# Reshaping a minibinder against a minor capsid protein

The surface at stake was a stretch of beta strands and neighbouring loops on a minor capsid protein from Bacteroidota, with a mix of aromatic, aliphatic, polar and acidic side chains. The binder was a 65-residue design with three helices.

Target sequence: MITTLKAIDIVWKRLNESPLKTAVNGGVYKQKRPLNSKKEDVIINSPTIVNLQLQEGLINVNIHVPNLLLSNNGAQDNSQPDHVRLEQLADIAASSLTDVWSDDGQINYDIQSQTVFEDEQTNAHYVNFRITFYSVNI

Starting binder: SREEREAAAVLEAIRLAVEYHKKFRANGGVPDEEARQYILGILETLYREIPKYRPEIDGIRAMLN

The two are predicted to dock like this:
Amino acid sequence: MITTLKAIDIVWKRLNESPLKTAVNGGVYKQKRPLNSKKEDVIINSPTIVNLQLQEGLINVNIHVPNLLLSNNGAQDNSQPDHVRLEQLADIAASSLTDVWSDDGQINYDIQSQTVFEDEQTNAHYVNFRITFYSVNI
Amino acid sequence: SREEREAAAVLEAIRLAVEYHKKFRANGGVPDEEARQYILGILETLYREIPKYRPEIDGIRAMLN
């Protein structure tokens, strides 16, 4: 039986060893983004609904990208998403998260959905990958 | 060994159920009843023949709903 924290660690290891790690200018972290980070960070967490026995669990992978800094008529606008960078990093992440099986066949995870969310508090947007996670102890 | 063959059979059933479930979601939640019944038949056999994995087999069966 795999715990929620172990499932997060498994996905973290996959991403930490992937092209996504080298593509971002920040880091790959479990649970929380470093305080006041202005970097492109990858955050892996799990809602409380993750069931790691023989049932489906869910893992979130959030890829944070700072908003564009634009200038309009002498005013700064830091509200707009960096669509190009979000898409680029999402494509890289997807190549590492699509239909992944452990060598012993006891773990599978795959992308269920992906959505872009705004984080006004940090002047950033993030791509959320919702990951279905299956595990068995055989 | 027999134990390795039994574990492999259950792991293959998991693989089939995961693939079925992914297609089920991709097809708007419309079941492929022929595929579902095929997998259920395998699970019935494994349930009877491999008592030690019955909890896992019950879990796999739930994935087909």

Every structure and outcome here came from computational prediction, and no binding was measured. Each mutant was compared with the parent, the best design up to that point. The starting binder could not be placed reliably on the target.

## K22L and E56F

For the K22L/E56F mutant, the predicted strength of binding shrank. Charged binder residues on helices 1 and 3 became hydrophobic, but neither design had a dependable placement, so contacts could not explain the drop.

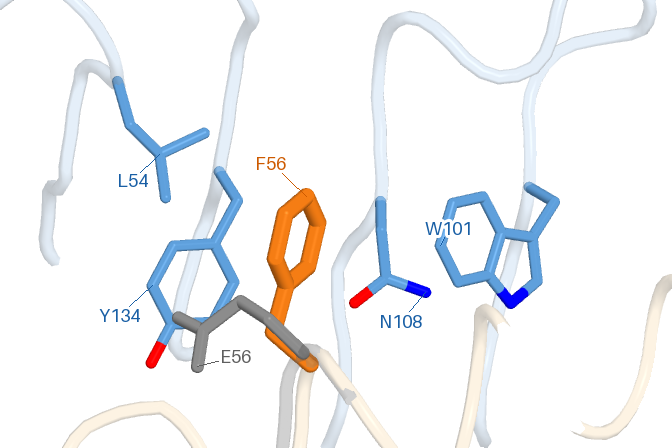
E56F near target L54, W101, N108 and Y134, with the old binder laid onto the new pose (old side chain gray, new orange, target blue). Dashes in these pictures mark polar contacts in a single prediction; the text goes by what most predictions agree on, which may be fewer bonds.

## V10L and R15F

With V10L and R15F, modelled binding probably deteriorated. Both changes made helix 1 greasier, yet the binder's position stayed uncertain, as did the cause of the decline.

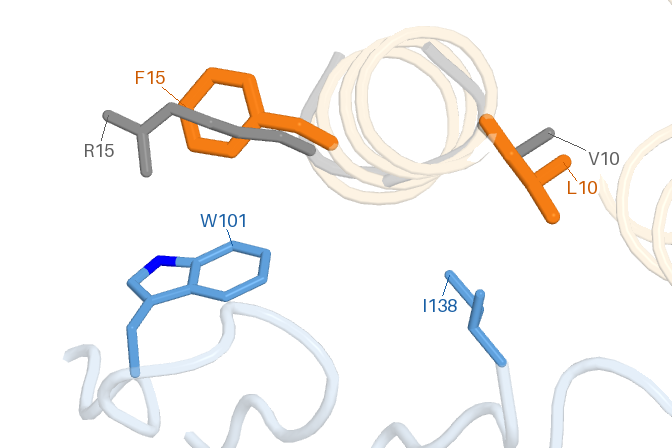
V10L and R15F with target W101 and I138.

## H21R and G59F

Predicted affinity for the H21R/G59F mutant went up, and it became the parent. The binder now had a defined position: F59 on helix 3 rested against target L54, E56 and Y134, while R21 on helix 1 grazed target Y134. The ring offered packing surface that glycine lacks, though either change could have driven the gain.

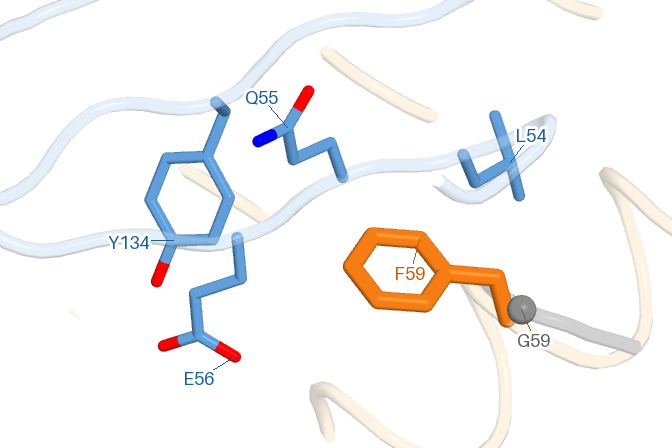
G59F with target L54, Q55, E56 and Y134.

## R21L and P55V

Modelled with the target, the R21L/P55V mutant seemed a weaker binder. Binder R21 had only brushed target Y134, and P55 on helix 3 had skimmed target Q53 and L54. Such light contacts did little to explain why the placement became unreliable.

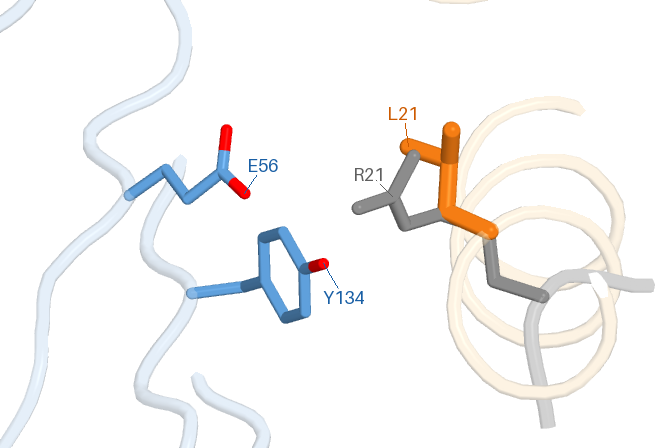
R21L with target E56 and Y134.

## A7K and F59G

What A7K and F59G did, basically, was leave predicted binding about where it was, so the parent stayed. Glycine gave up the ring's packing and merely grazed target L54, while K7 on helix 1 leaned on target I138 more than alanine had. Binder R25 also gained a salt bridge to target E56, so new contacts may have offset the loss.

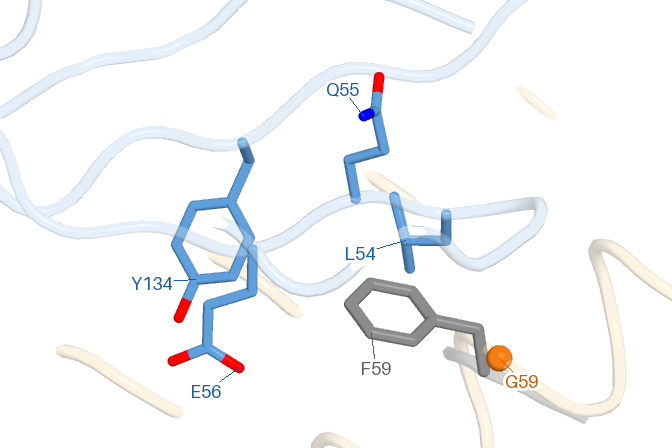
F59G with target L54, Q55, E56 and Y134.

## R25F and F59L

For R25F with F59L, computed binding strength shrank sharply. Binder R25 on helix 1 had lightly touched target Q112, T132 and Y134, and the mutant had no trustworthy placement. Since losing F59 had been tolerated alongside A7K, suspicion fell on R25F, though it was not tested alone.

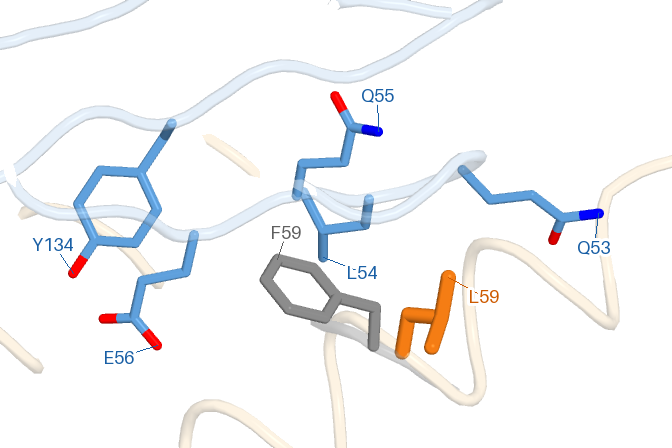
F59L with target Q53, L54, Q55, E56 and Y134.

## A7G, Y53M and F59Y

With A7G, Y53M and F59Y, binding probably deteriorated in the prediction. Binder A7 and loop residue Y53 had both met target I138, and the mutant's position was unresolved. Glycine can loosen a helix and tyrosine adds a hydroxyl to accommodate, but no single cause emerged.

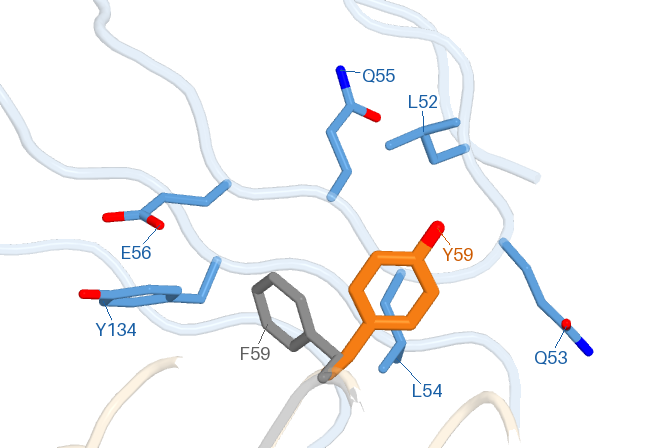
F59Y laid onto the earlier design's pose, with target L52 through E56 and Y134.

## K22R and E56N

Predicted affinity for the K22R/E56N mutant went down. Binder K22 had formed salt bridges with target D99 and D110, while binder E56 had hydrogen-bonded to target Q53 and lain against L54. Keeping the positive charge at 22 was not enough to give this mutant a clear placement.

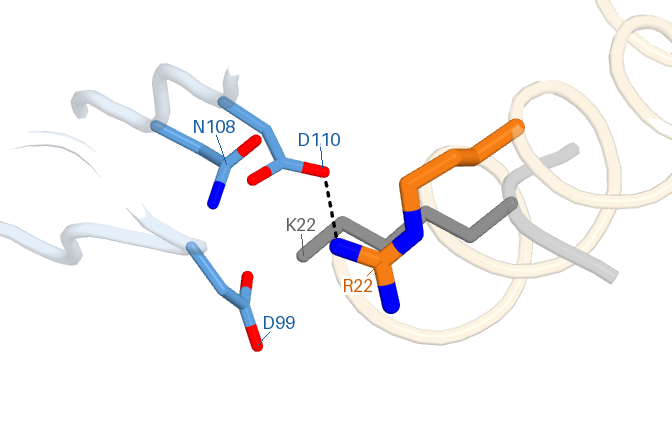
K22R with target D99, N108 and D110.

## A7E and R21H

The modelled A7E/R21H mutant looked like a weaker binder and lost its defined position. It put an acid where the binder had grazed hydrophobic target I138, and restored histidine where arginine had reached target Y134. Either could have hurt, and F59 did not suffice to hold the arrangement.

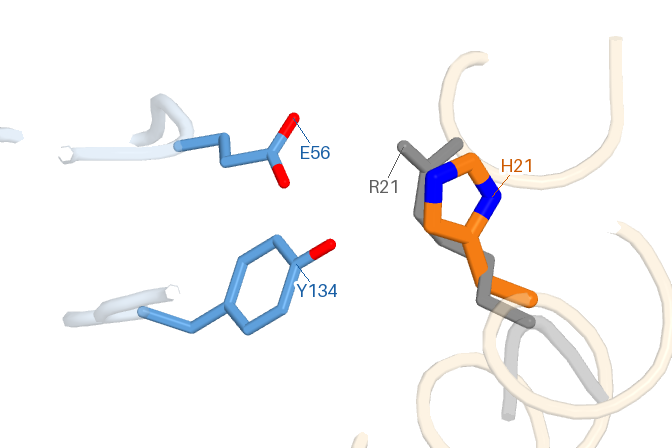
R21H with target E56 and Y134.

## I14F and M63F

What I14F and M63F did was boost predicted binding greatly, and both were carried forward. On helix 1, I14 had rested on target V136, whereas F14 spread across W101, Q106, Y134, S135 and V136. On helix 3, F63 lay against target Y134, as methionine had.

Binder V18 and R21 gained packing on target N108 and Y134 respectively, and binder R25 paired with target E56. Broad rings plausibly suited this aromatic patch, although the two changes were not separated here.

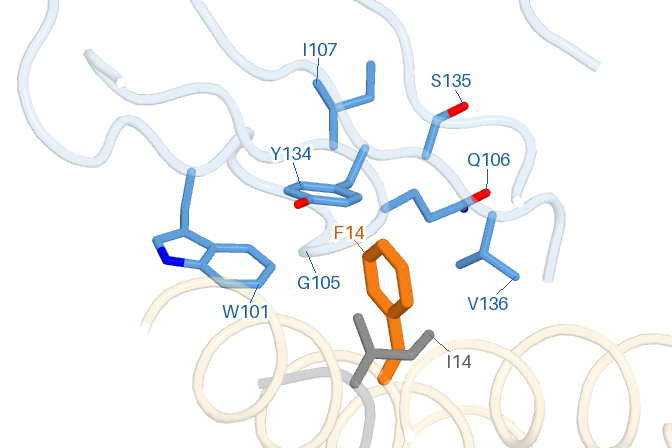
I14F with target W101, Q106, Y134, S135 and V136.

## K22T, Y53I and F63M

For K22T, Y53I and F63M together, predicted binding strength persisted, and the parent was kept. Binder T22 lost lysine's salt bridges to target D99 and D110, I53 let go of target I138, and M63 still met target Y134.

Binder E56 gained contacts with target Q55 and N137, perhaps compensating. The tolerance of M63 hinted that F14 had mattered more in the preceding gain.

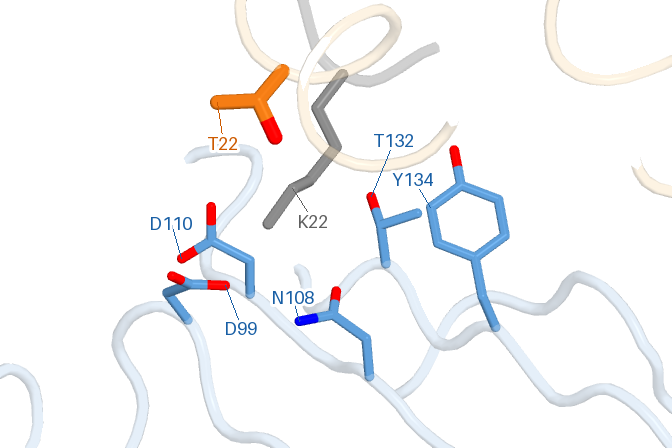
K22T with target D99, N108, D110, T132 and Y134.

## L11Q and F63D

With L11Q and F63D, modelled binding deteriorated severely. On helix 1, Q11 kept leucine's contact with target I138 but lost Q106. Binder D63 traded packing on target Y134 for a position near target E56. Charge repulsion and the loss of hydrophobic surface were both plausible costs.

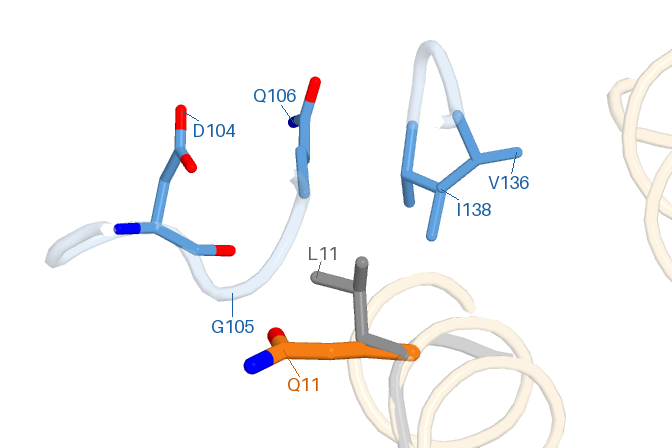
L11Q with target D104, G105, Q106, V136 and I138.

## K22D and E56D

Predicted affinity for the K22D/E56D mutant went down steeply. Binder D22 faced target D99 and D110, replacing salt bridges with like charges. The shorter binder D56 kept target I138, left V136 and hydrogen-bonded to the N137 backbone. As threonine had been tolerated at 22, repulsion seemed a likelier explanation than the missing bridges.

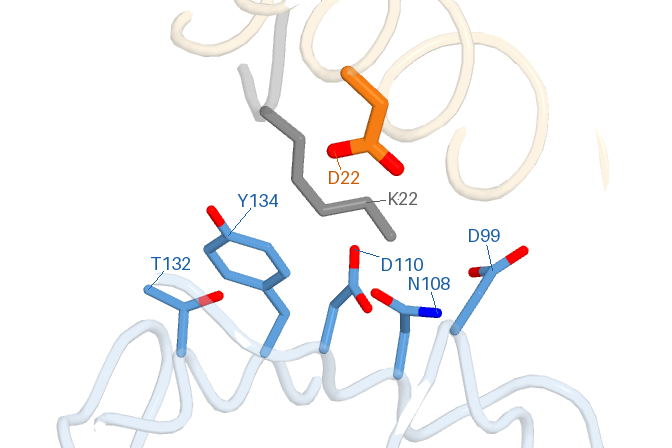
K22D with target D99, N108, D110, T132 and Y134.

## A35P, E56Q and I57V

Modelled in the complex, the A35P/E56Q/I57V mutant seemed a stronger binder, and it became the parent. Binder Q56 kept glutamate's packing on target V136 and I138 and added a hydrogen bond to the N137 backbone. Binder R21 and R25 gained hydrogen bonds to target Y134, though R25 lost its salt bridge, and I60 settled onto target V136.

Positions 35 on helix 2 and 57 on helix 3 made no lasting target contact before or after, but could have contributed indirectly.

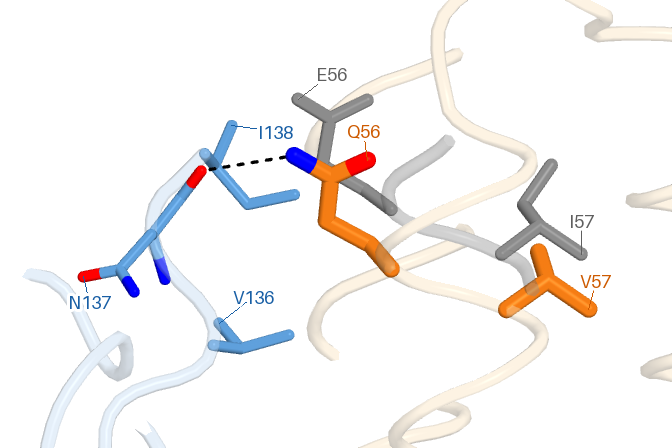
E56Q and I57V with target V136, N137 and I138.

## F14M and F63L

What F14M and F63L did was reduce predicted binding drastically. Binder M14 still reached target W101, Y134 and V136, exchanging Q106 for S135, and L63 still met target Y134. Binder R21 lost its hydrogen bond and I60 its packing. These modest differences hardly explained so large a fall; perhaps the aliphatic chains fitted less snugly than rings.

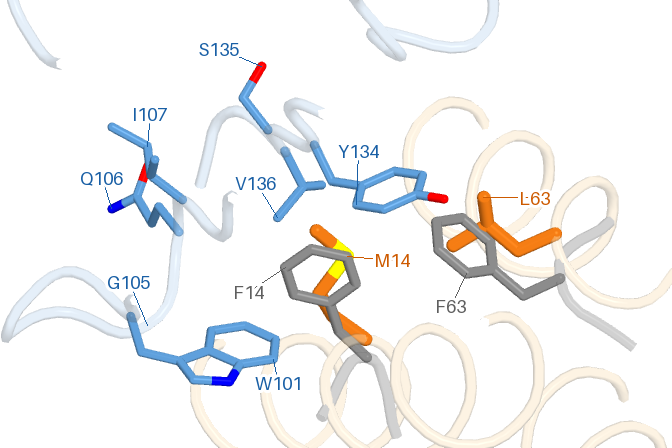
F14M and F63L with target W101, Q106, Y134, S135 and V136.

## R21M and F59D

For R21M with F59D, the expected strength of binding shrank. Binder M21 could form neither arginine's salt bridge to target E56 nor its hydrogen bond to Y134, and binder D59 kept target Q55 but lost V136. Binder R25 picked up a bridge to target E56, apparently too little to compensate.

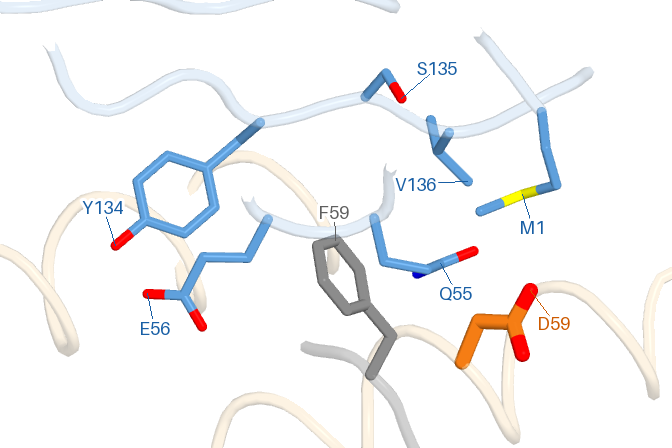
F59D with target Q55, E56, Y134 and V136.

## L11T and F14I

With L11T and F14I, computed binding deteriorated badly, and the binder could no longer be placed reliably. Binder L11 had covered target Q106 and I138, next to F14's patch. Smaller, beta-branched residues may have filled this space poorly, and they also tend to suit helices less than leucine does.

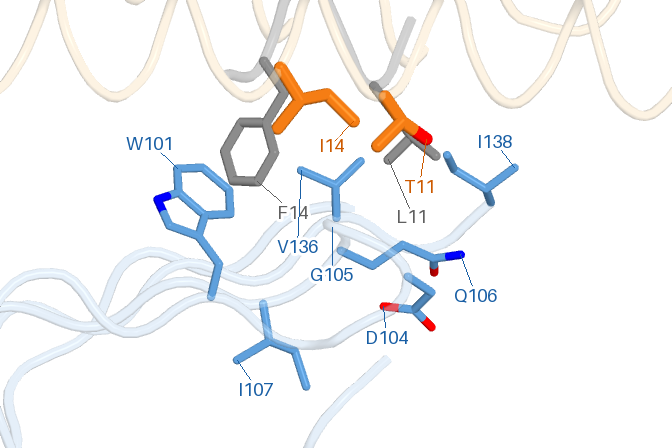
L11T and F14I with target W101, Q106, V136 and I138.

## V10W, F14M and F59K

Predicted affinity for the V10W/F14M/F59K mutant fell a long way, and the binder shifted. On helix 1, W10 left valine's partner, target I138, for G105 and V136. Binder M14 kept only target W101 and V136, while K59 left target Q55 and lay along V136, N137 and I138. The bulky tryptophan may have displaced the helix just as it lost the F14 ring.

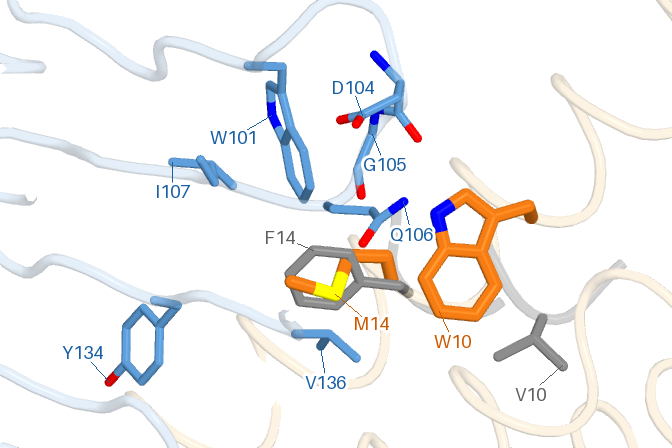
V10W and F14M with target W101, G105, Q106, Y134 and V136.

## The resulting design

The best design was the A35P/E56Q/I57V mutant, which also carried I14F, H21R, G59F and M63F. It was predicted to bind far better than the start, with a confidently modelled interface.

Final binder: SREEREAAAVLEAFRLAVEYRKKFRANGGVPDEEPRQYILGILETLYREIPKYRPQVDFIRAFLN

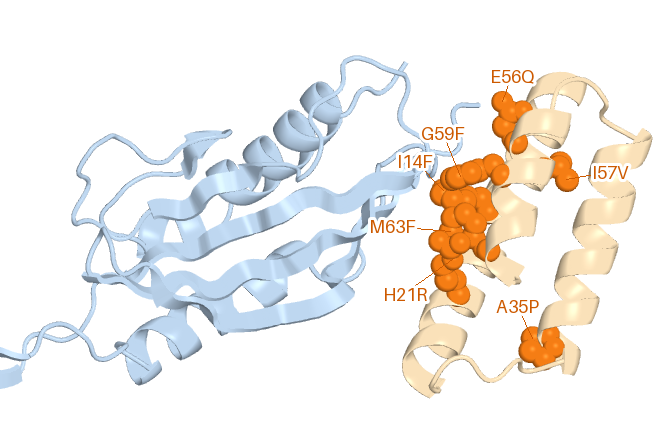
The whole final complex, with the target pale blue, the binder pale orange and side chains that differ from the start as orange spheres.

## What this target wants

The predictions favored a hydrophobic centre built from binder helices 1 and 3. Its best-supported feature was phenylalanine at 14, spanning target W101, Q106, Y134 and V136, with leucine at 11 beside it. Every mutant that replaced either fared far worse, though always with other changes. Around them, binder V10 and Y53 covered target I138, R15 and V18 covered W101, F59 and I60 covered V136, and F63 covered Y134.

Among polar residues, they favored binder arginine at 21, pairing with target E56 and Y134, and glutamine at 56, reaching the target N137 backbone. Binder K22 complemented target D99 and D110, although a mutant combining T22, I53 and M63 did about as well.

The predictions argued against acids at binder positions 22 and 63, which faced target acids, against smaller or more polar side chains at 11 and 14, and, more tentatively, against extra bulk at 10.